# Designing a minibinder against a phage membrane lipoprotein

The target is a membrane lipoprotein from unclassified Caudoviricetes.

Target sequence: MLPNLQKSYPVLISSVLLGCGNPVILSESYSTEQQAVVRFLKDNIITLKILTSQQEMLGWVLKCGDGFKHTVAEVGGLSNILTPPKVSGCKVSALVHTHPRVPKGYTVDFFSEEDIKTTYRWNSYILSQENCNIRFGSKLKNRDGTLLGKLKFCK

Starting binder: DFDDLLSPEERREAEETLEAALSLIDDFEREVRRRRGREPVRLEAEAAGRRMRLVYEGPGEVRAEVEAEDEDQAIILANALLASAAYRLSQ

Computed backbone of the complex, before any changes:
Amino acid sequence: MLPNLQKSYPVLISSVLLGCGNPVILSESYSTEQQAVVRFLKDNIITLKILTSQQEMLGWVLKCGDGFKHTVAEVGGLSNILTPPKVSGCKVSALVHTHPRVPKGYTVDFFSEEDIKTTYRWNSYILSQENCNIRFGSKLKNRDGTLLGKLKFCK
Amino acid sequence: DFDDLLSPEERREAEETLEAALSLIDDFEREVRRRRGREPVRLEAEAAGRRMRLVYEGPGEVRAEVEAEDEDQAIILANALLASAAYRLSQ
């Protein structure tokens, strides 16, 4: 049936049931890197709140031509998830990830030691879920970065 | 501040979905633990046009399924459900 007006009903998902690697799903294009980052957080607000004080959320921003697109959120700690996506016609522009409220010695509002290292490979953005602060870092010499503002819907 | 990226309707739908998702995850974890991981568990919830399901079939065999009009959003929500449920059961 070529003229099909039916809704899509994707079936998902456990790590056991994936079979092969996930395709890289990209958002629509945004005019700036920061816009794509903030849109990534909006598009994953439910995920962000579900994960809350449990786990980190991570995403990538790619520069594709003159625009920027973000990936679908990934779940997990930073030490095991720095495999940048490979998408033809795009280059990785930034990494965005979250710091949940956890008693693990994480830097809650600021860049961790590993985060600082990643700012030398990509522009990096962190969201502190405790204070809902978004910070930007590039080639950081310390953990502070630049406070960009708050994501009010983070709580 | 970055508050106004959600329309009022989008916010209401997200809040309804979140409430249902969190309740589903809580009930799922409770039931799996009550059965001591020895029996399958299948629970569902629906909110804002999204149907969510968590399935336990044994250790390391947790699935999340979401039906929604937007395939990308269904994938995102299913990943979140699975990640949260798996994390809670690992604790």

However plausible they seem, the structures and binding effects described here are computed predictions, not measurements.

## The helices near target Ile50 and Gln55

Where Y87E is made, predicted affinity slips below that of the starting binder, our initial baseline. Binder Tyr87, in helix 2, rests against target Gln54 and Gln55. Glutamate gives up that broad aromatic surface, which may matter in this setting, but the variant yields no reliable model of the complex.

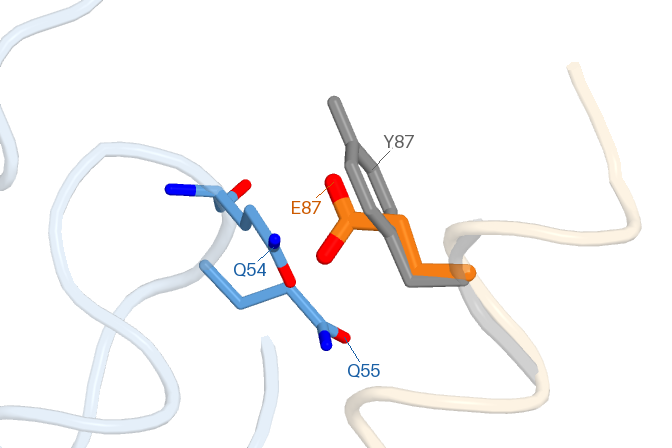
Y87E overlaid on the earlier pose beside target Gln54 and Gln55, with the old side chain gray, the new one orange and target residues blue. These views use one predicted model apiece and draw its polar contacts as dashes; the description keeps to bonds found in a majority of the models.

S84Y leaves the binder's modelled hold looser than the baseline's. Binder Ser84, also in helix 2, only grazes target Ile50 and Gln55. A bulky tyrosine may not fit there, although the variant's placement is too uncertain to show a clash.

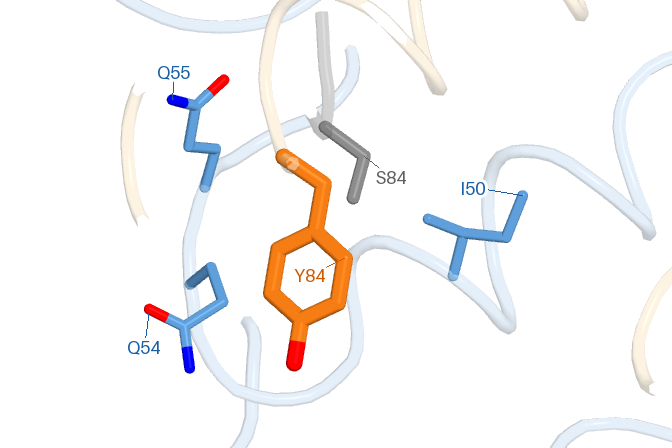
S84Y with target Ile50, Gln54 and Gln55.

Here's the takeaway for I25V: predicted binding deteriorates. Binder Ile25, in helix 1, has only marginal contact with target Ile50, and no dependable pose emerges with valine. Losing a carbon might loosen packing at the interface or within the binder.

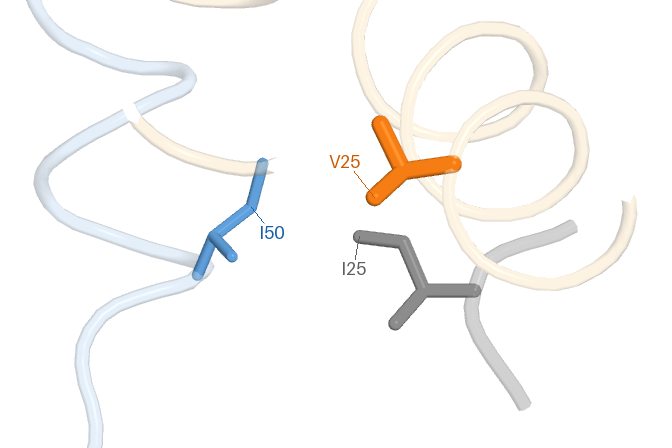
I25V with target Ile50.

## The N-terminal loop and the helical face

Against the target, the F2M design is predicted to perform worse than the baseline. Binder Phe2 nestles among target Val38, Ile134 and the stretch from Leu148 to Leu151, with a backbone hydrogen bond to Lys150. Flexible methionine may fill this largely hydrophobic site less well than a flat ring, though its contacts remain unresolved.

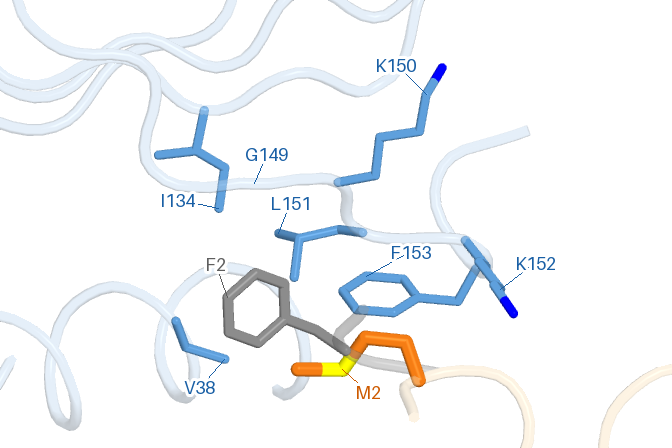
F2M with target Val38, Ile134 and Gly149 through Phe153.

Should the binder carry I76G, its affinity is expected to rise. Binder Ile76, in helix 2, presses against target Asn44 and Val72, whereas glycine just brushes target Asn44, Thr47 and Ala73. Binder Asn79 gains a hydrogen bond to the target's Ala73 backbone, binder Glu71 reaches target Ile25, and binder Leu5 replaces Phe2 against target Leu151. Removing the side chain probably lets the helix settle closer. This design becomes the baseline.

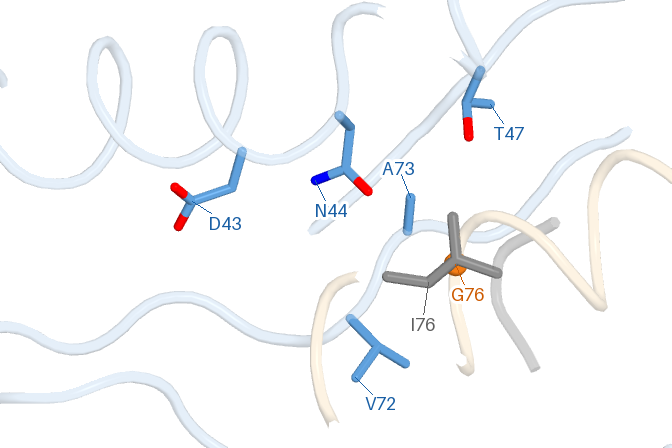
I76G with target Asp43, Asn44, Thr47, Val72 and Ala73.

Where S23R is made, computed affinity is essentially preserved. Neither side chain at this helix 1 position engages the target consistently, which likely explains the tolerance. Elsewhere, binder Phe2 regains target Leu151 while binder Arg11 loses target Phe153. The substitution is not kept.

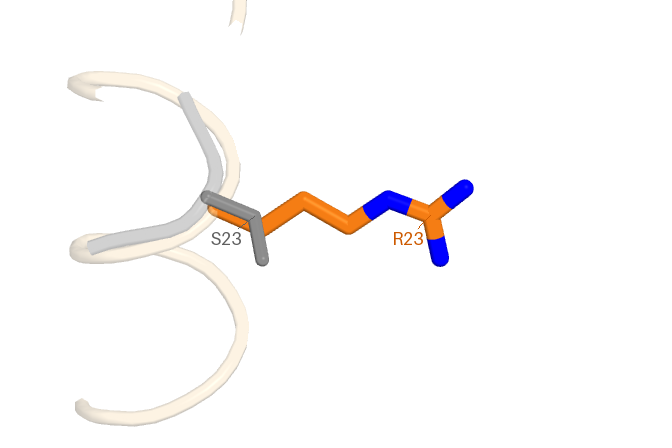
S23R, with no target residue near enough to draw.

L5W+R63L+N79L leaves the predicted grip far looser than the baseline's. Binder Leu5 contacts target Val38, Lys42 and Leu151; binder Arg63, in strand 3, skims target Leu12; and binder Asn79 bonds to target Ala73. The variant cannot be placed reliably. Tryptophan may crowd the loop, and leucine cannot reproduce asparagine's side-chain hydrogen bond, but the effects cannot be separated.

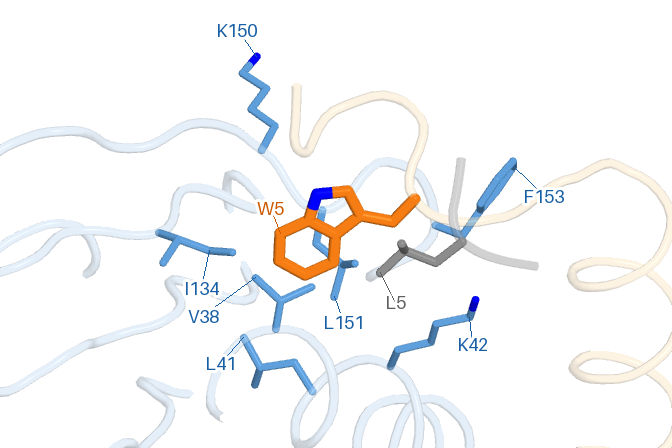
L5W with target residues including Val38, Lys42 and Leu151.

The takeaway for L81E is that modelled binding deteriorates. Binder Leu81, in helix 2, lightly touches target Ile50, while glutamate meets target Ile46 in a shifted pose. Binder Asp1 gains a salt bridge to target Lys152, but binder Leu5, Arg11 and Ala14 lose target Leu151, Phe153 and Ile46, respectively. A charge is probably costly beside these isoleucines.

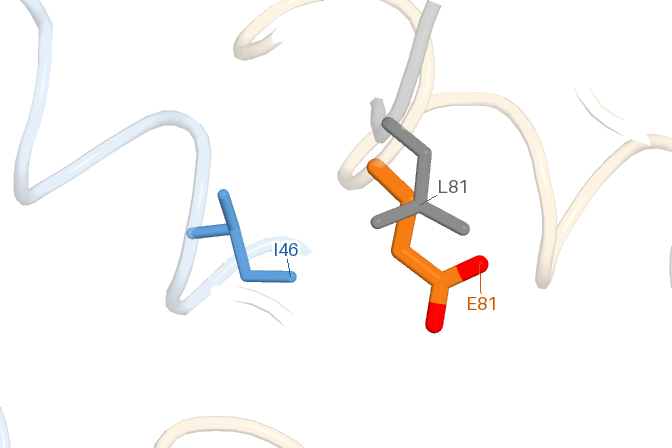
L81E beside target Ile46, with the old binder overlaid on the new pose.

## Strand 3, the loop and the length of helix 2

The E67D design performs on par with the baseline in the predictions. Binder Glu67, in strand 3, only just reaches target Lys7, and the shorter aspartate has no lasting contact. That interaction apparently contributes little, and Glu67 stays.

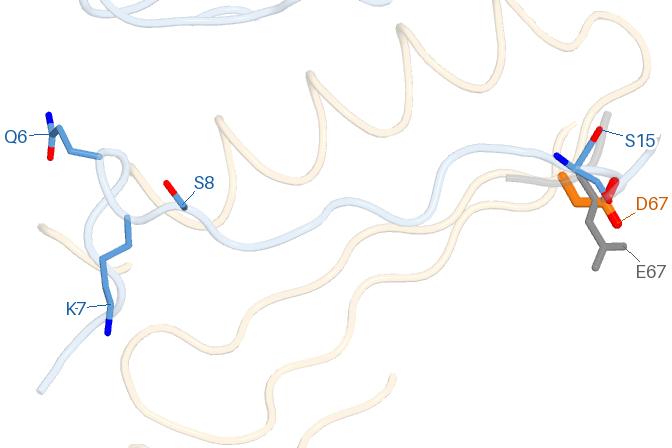
E67D with target Gln6, Lys7, Ser8 and Ser15.

Should the binder carry F2H, its affinity is predicted to fall. Histidine keeps contact with target Gly149 but loses Val38, Ile134, Leu148 and Lys150, including the backbone hydrogen bond. Taken with methionine, this smaller, more polar ring suggests that the site prefers both the shape and the hydrophobicity of phenylalanine.

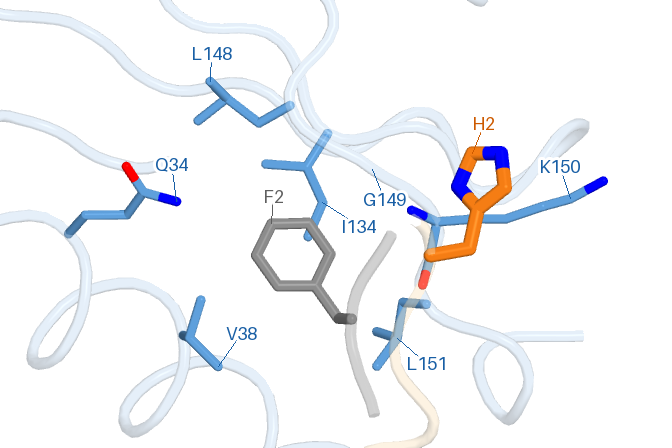
F2H with target residues including Val38, Ile134, Leu148, Gly149 and Lys150.

Where T17I+E71L+G76I is introduced, modelled affinity drops. Binder residue 17 touches target Ile46 either way, while binder Leu71 keeps target Tyr9 but loses target Ile25. The restored binder Ile76 meets target Asp43 and Asn44, and binder Ala14, Asn79 and Ala80 lose their links to target Ile46, Ala73 and Ile50, respectively. This fits the idea that bulk at position 76 props the helix away, without isolating it as the cause.

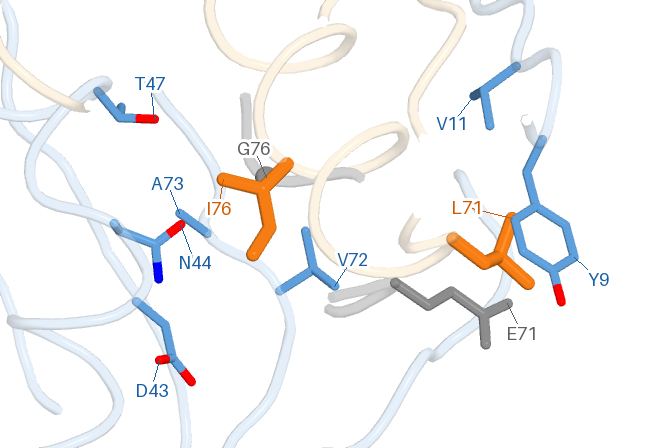
E71L+G76I with target residues including Tyr9, Asp43, Asn44 and Ala73.

R11E+L77V+Y87E leaves the computed hold far tighter than the baseline's. In helix 1, binder Arg11 lies against target Phe153, whereas Glu11 makes glancing contact with the oppositely charged target Lys155. In helix 2, Leu77 only skims target Ile46, Thr47 and Ile50, whereas the smaller Val77 sits against Ile46 and bonds through its backbone to Thr47. Binder Glu87 keeps tyrosine's contacts with target Thr52 and Gln54 and adds hydrogen bonds to Thr52 and Gln55. Binder Asp4 also gains a backbone hydrogen bond with target Phe153.

All three substitutions enter the baseline, and none can claim the credit alone. Recall that Y87E by itself weakens predicted binding in the starting binder. Its value may depend on how helix 2 is seated, or its companions may outweigh a cost.

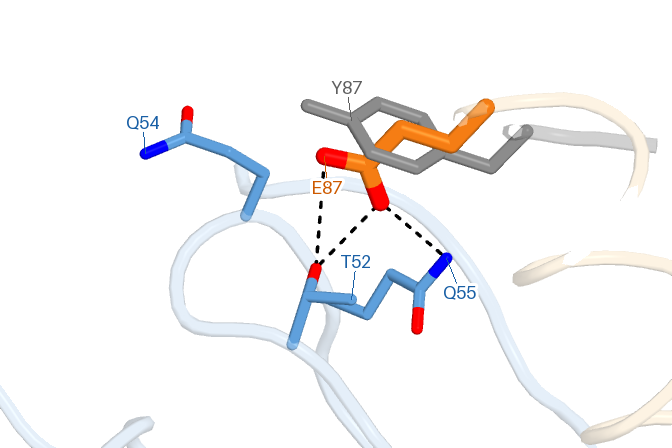
Y87E with target Thr52, Gln54 and Gln55.

For I75R, the takeaway is that predicted binding deteriorates sharply. Binder Ile75, in helix 2, contacts target Tyr9 and Val72, and arginine retains only Val72. Farther off, binder Asp4 loses target Phe153 and binder Ala14 loses target Ile46. A long, charged side chain in this hydrophobic spot seems to unsettle the wider interface.

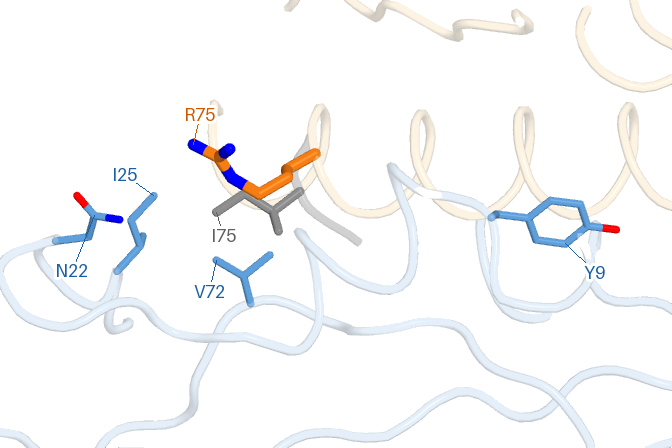
I75R with target Tyr9, Asn22, Ile25 and Val72.

Against the target, the E65M design is computed to perform about as well as the baseline. Binder Glu65, in strand 3, lies against target Pro10 and Val11, while methionine finds no consistent partner. Those contacts appear dispensable, and the baseline is unchanged.

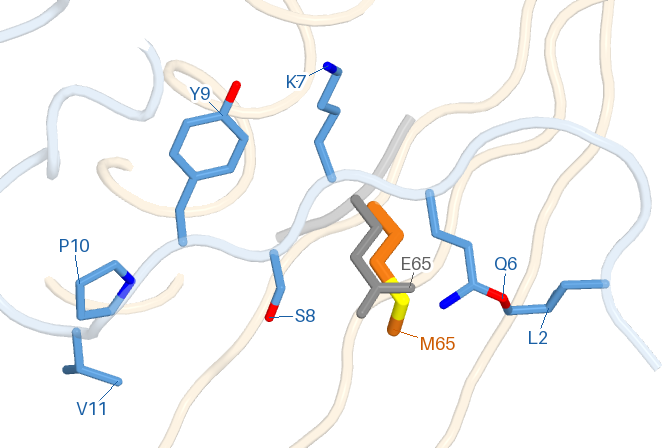
E65M with target residues including Tyr9, Pro10 and Val11.

## Helix 2 beside the target's strands

Should the binder carry D72L, its affinity is expected to climb. Binder Asp72 touches only target Val72; leucine keeps that contact and adds target Ile25, Leu26 and Ser27. A nonpolar side chain plausibly suits this largely hydrophobic strand surface better than a carboxylate. The pose shifts, with binder Ala86 gaining target Tyr9 as binder Glu71 loses it, and binder Asn79 losing target Asn22 and Val75. This design becomes the baseline.

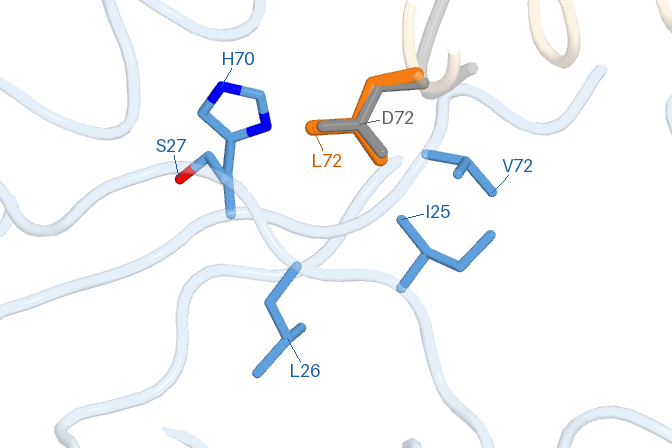
D72L with target Ile25, Leu26, Ser27, His70 and Val72.

Where E61R+L72I+V77L is made, predicted affinity declines. Binder residue 61, in strand 3, has no stable target contact in either form, and binder Ile72 keeps leucine's partners. Binder Leu77, however, gives up valine's close fit with target Ile46 and the backbone bond to Thr47. Binder Leu18 also loses target Ile50, and binder Gln73 and Ser84 lose hydrogen bonds to target Asp43 and Gln55. Extra bulk at position 77 is a reasonable suspect, though the other substitutions may contribute, and the pose shifts too.

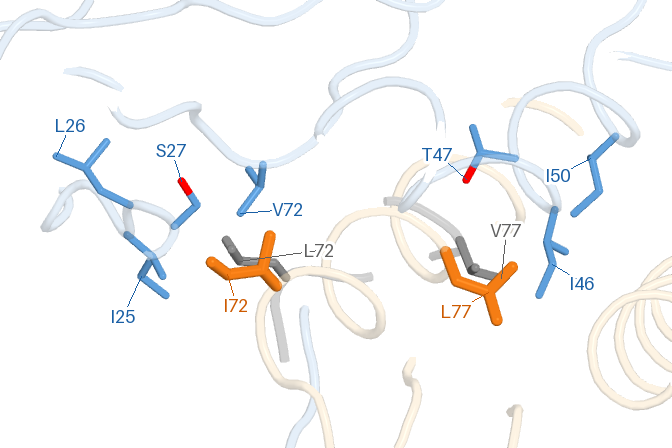
L72I+V77L with target Ile25, Leu26, Ser27, Ile46, Thr47, Ile50 and Val72.

## The whole interface

The best design carries R11E+D72L+I76G+L77V+Y87E. Its interface is modelled with confidence, and it is predicted to bind far better than the starting binder.

Final sequence: DFDDLLSPEEEREAEETLEAALSLIDDFEREVRRRRGREPVRLEAEAAGRRMRLVYEGPGEVRAEVEAEDELQAIGVANALLASAAERLSQ

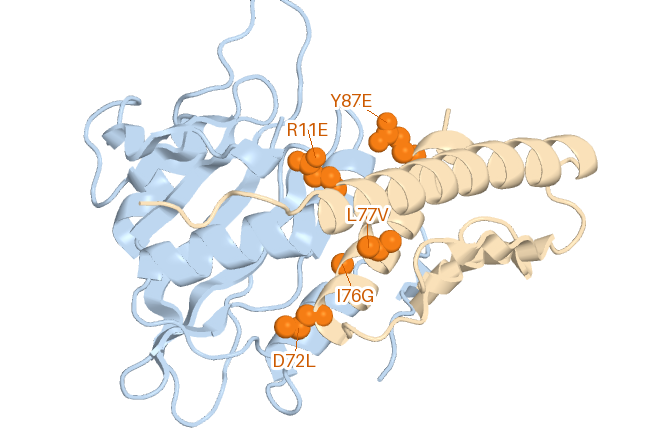
The final complex, with the target pale blue, the binder pale orange and side chains that differ from the start as orange spheres.

In the binder's N-terminal loop, the predictions favor phenylalanine at position 2, against target Val38 and Ile134. Nearby, binder Asp3 and Glu11 form salt bridges with target Lys42 and Lys155, and binder Asp4 pairs its backbone with target Phe153. Along helix 1, Ala14, Thr17, Leu18 and Ala21 cover target Ile46 and Ile50.

On helix 2, they favor hydrophobic Leu72 and Ile75 around target Val72, and glycine at position 76, where the helix passes close to target Thr47. Binder Val77 and Glu87 are supported only in combination with Glu11, in a design that already has Gly76. Polar binder residues Asn79, Ser84 and Glu87 supply hydrogen bonds around target Ala73, Gln55 and Thr52.

The predictions argue against methionine or histidine at binder position 2, trimming Ile25 to valine, bulk at 76 or 84, arginine at 75 and glutamate at 81. The substitutions tried at binder positions 23, 65 and 67 make little predicted difference.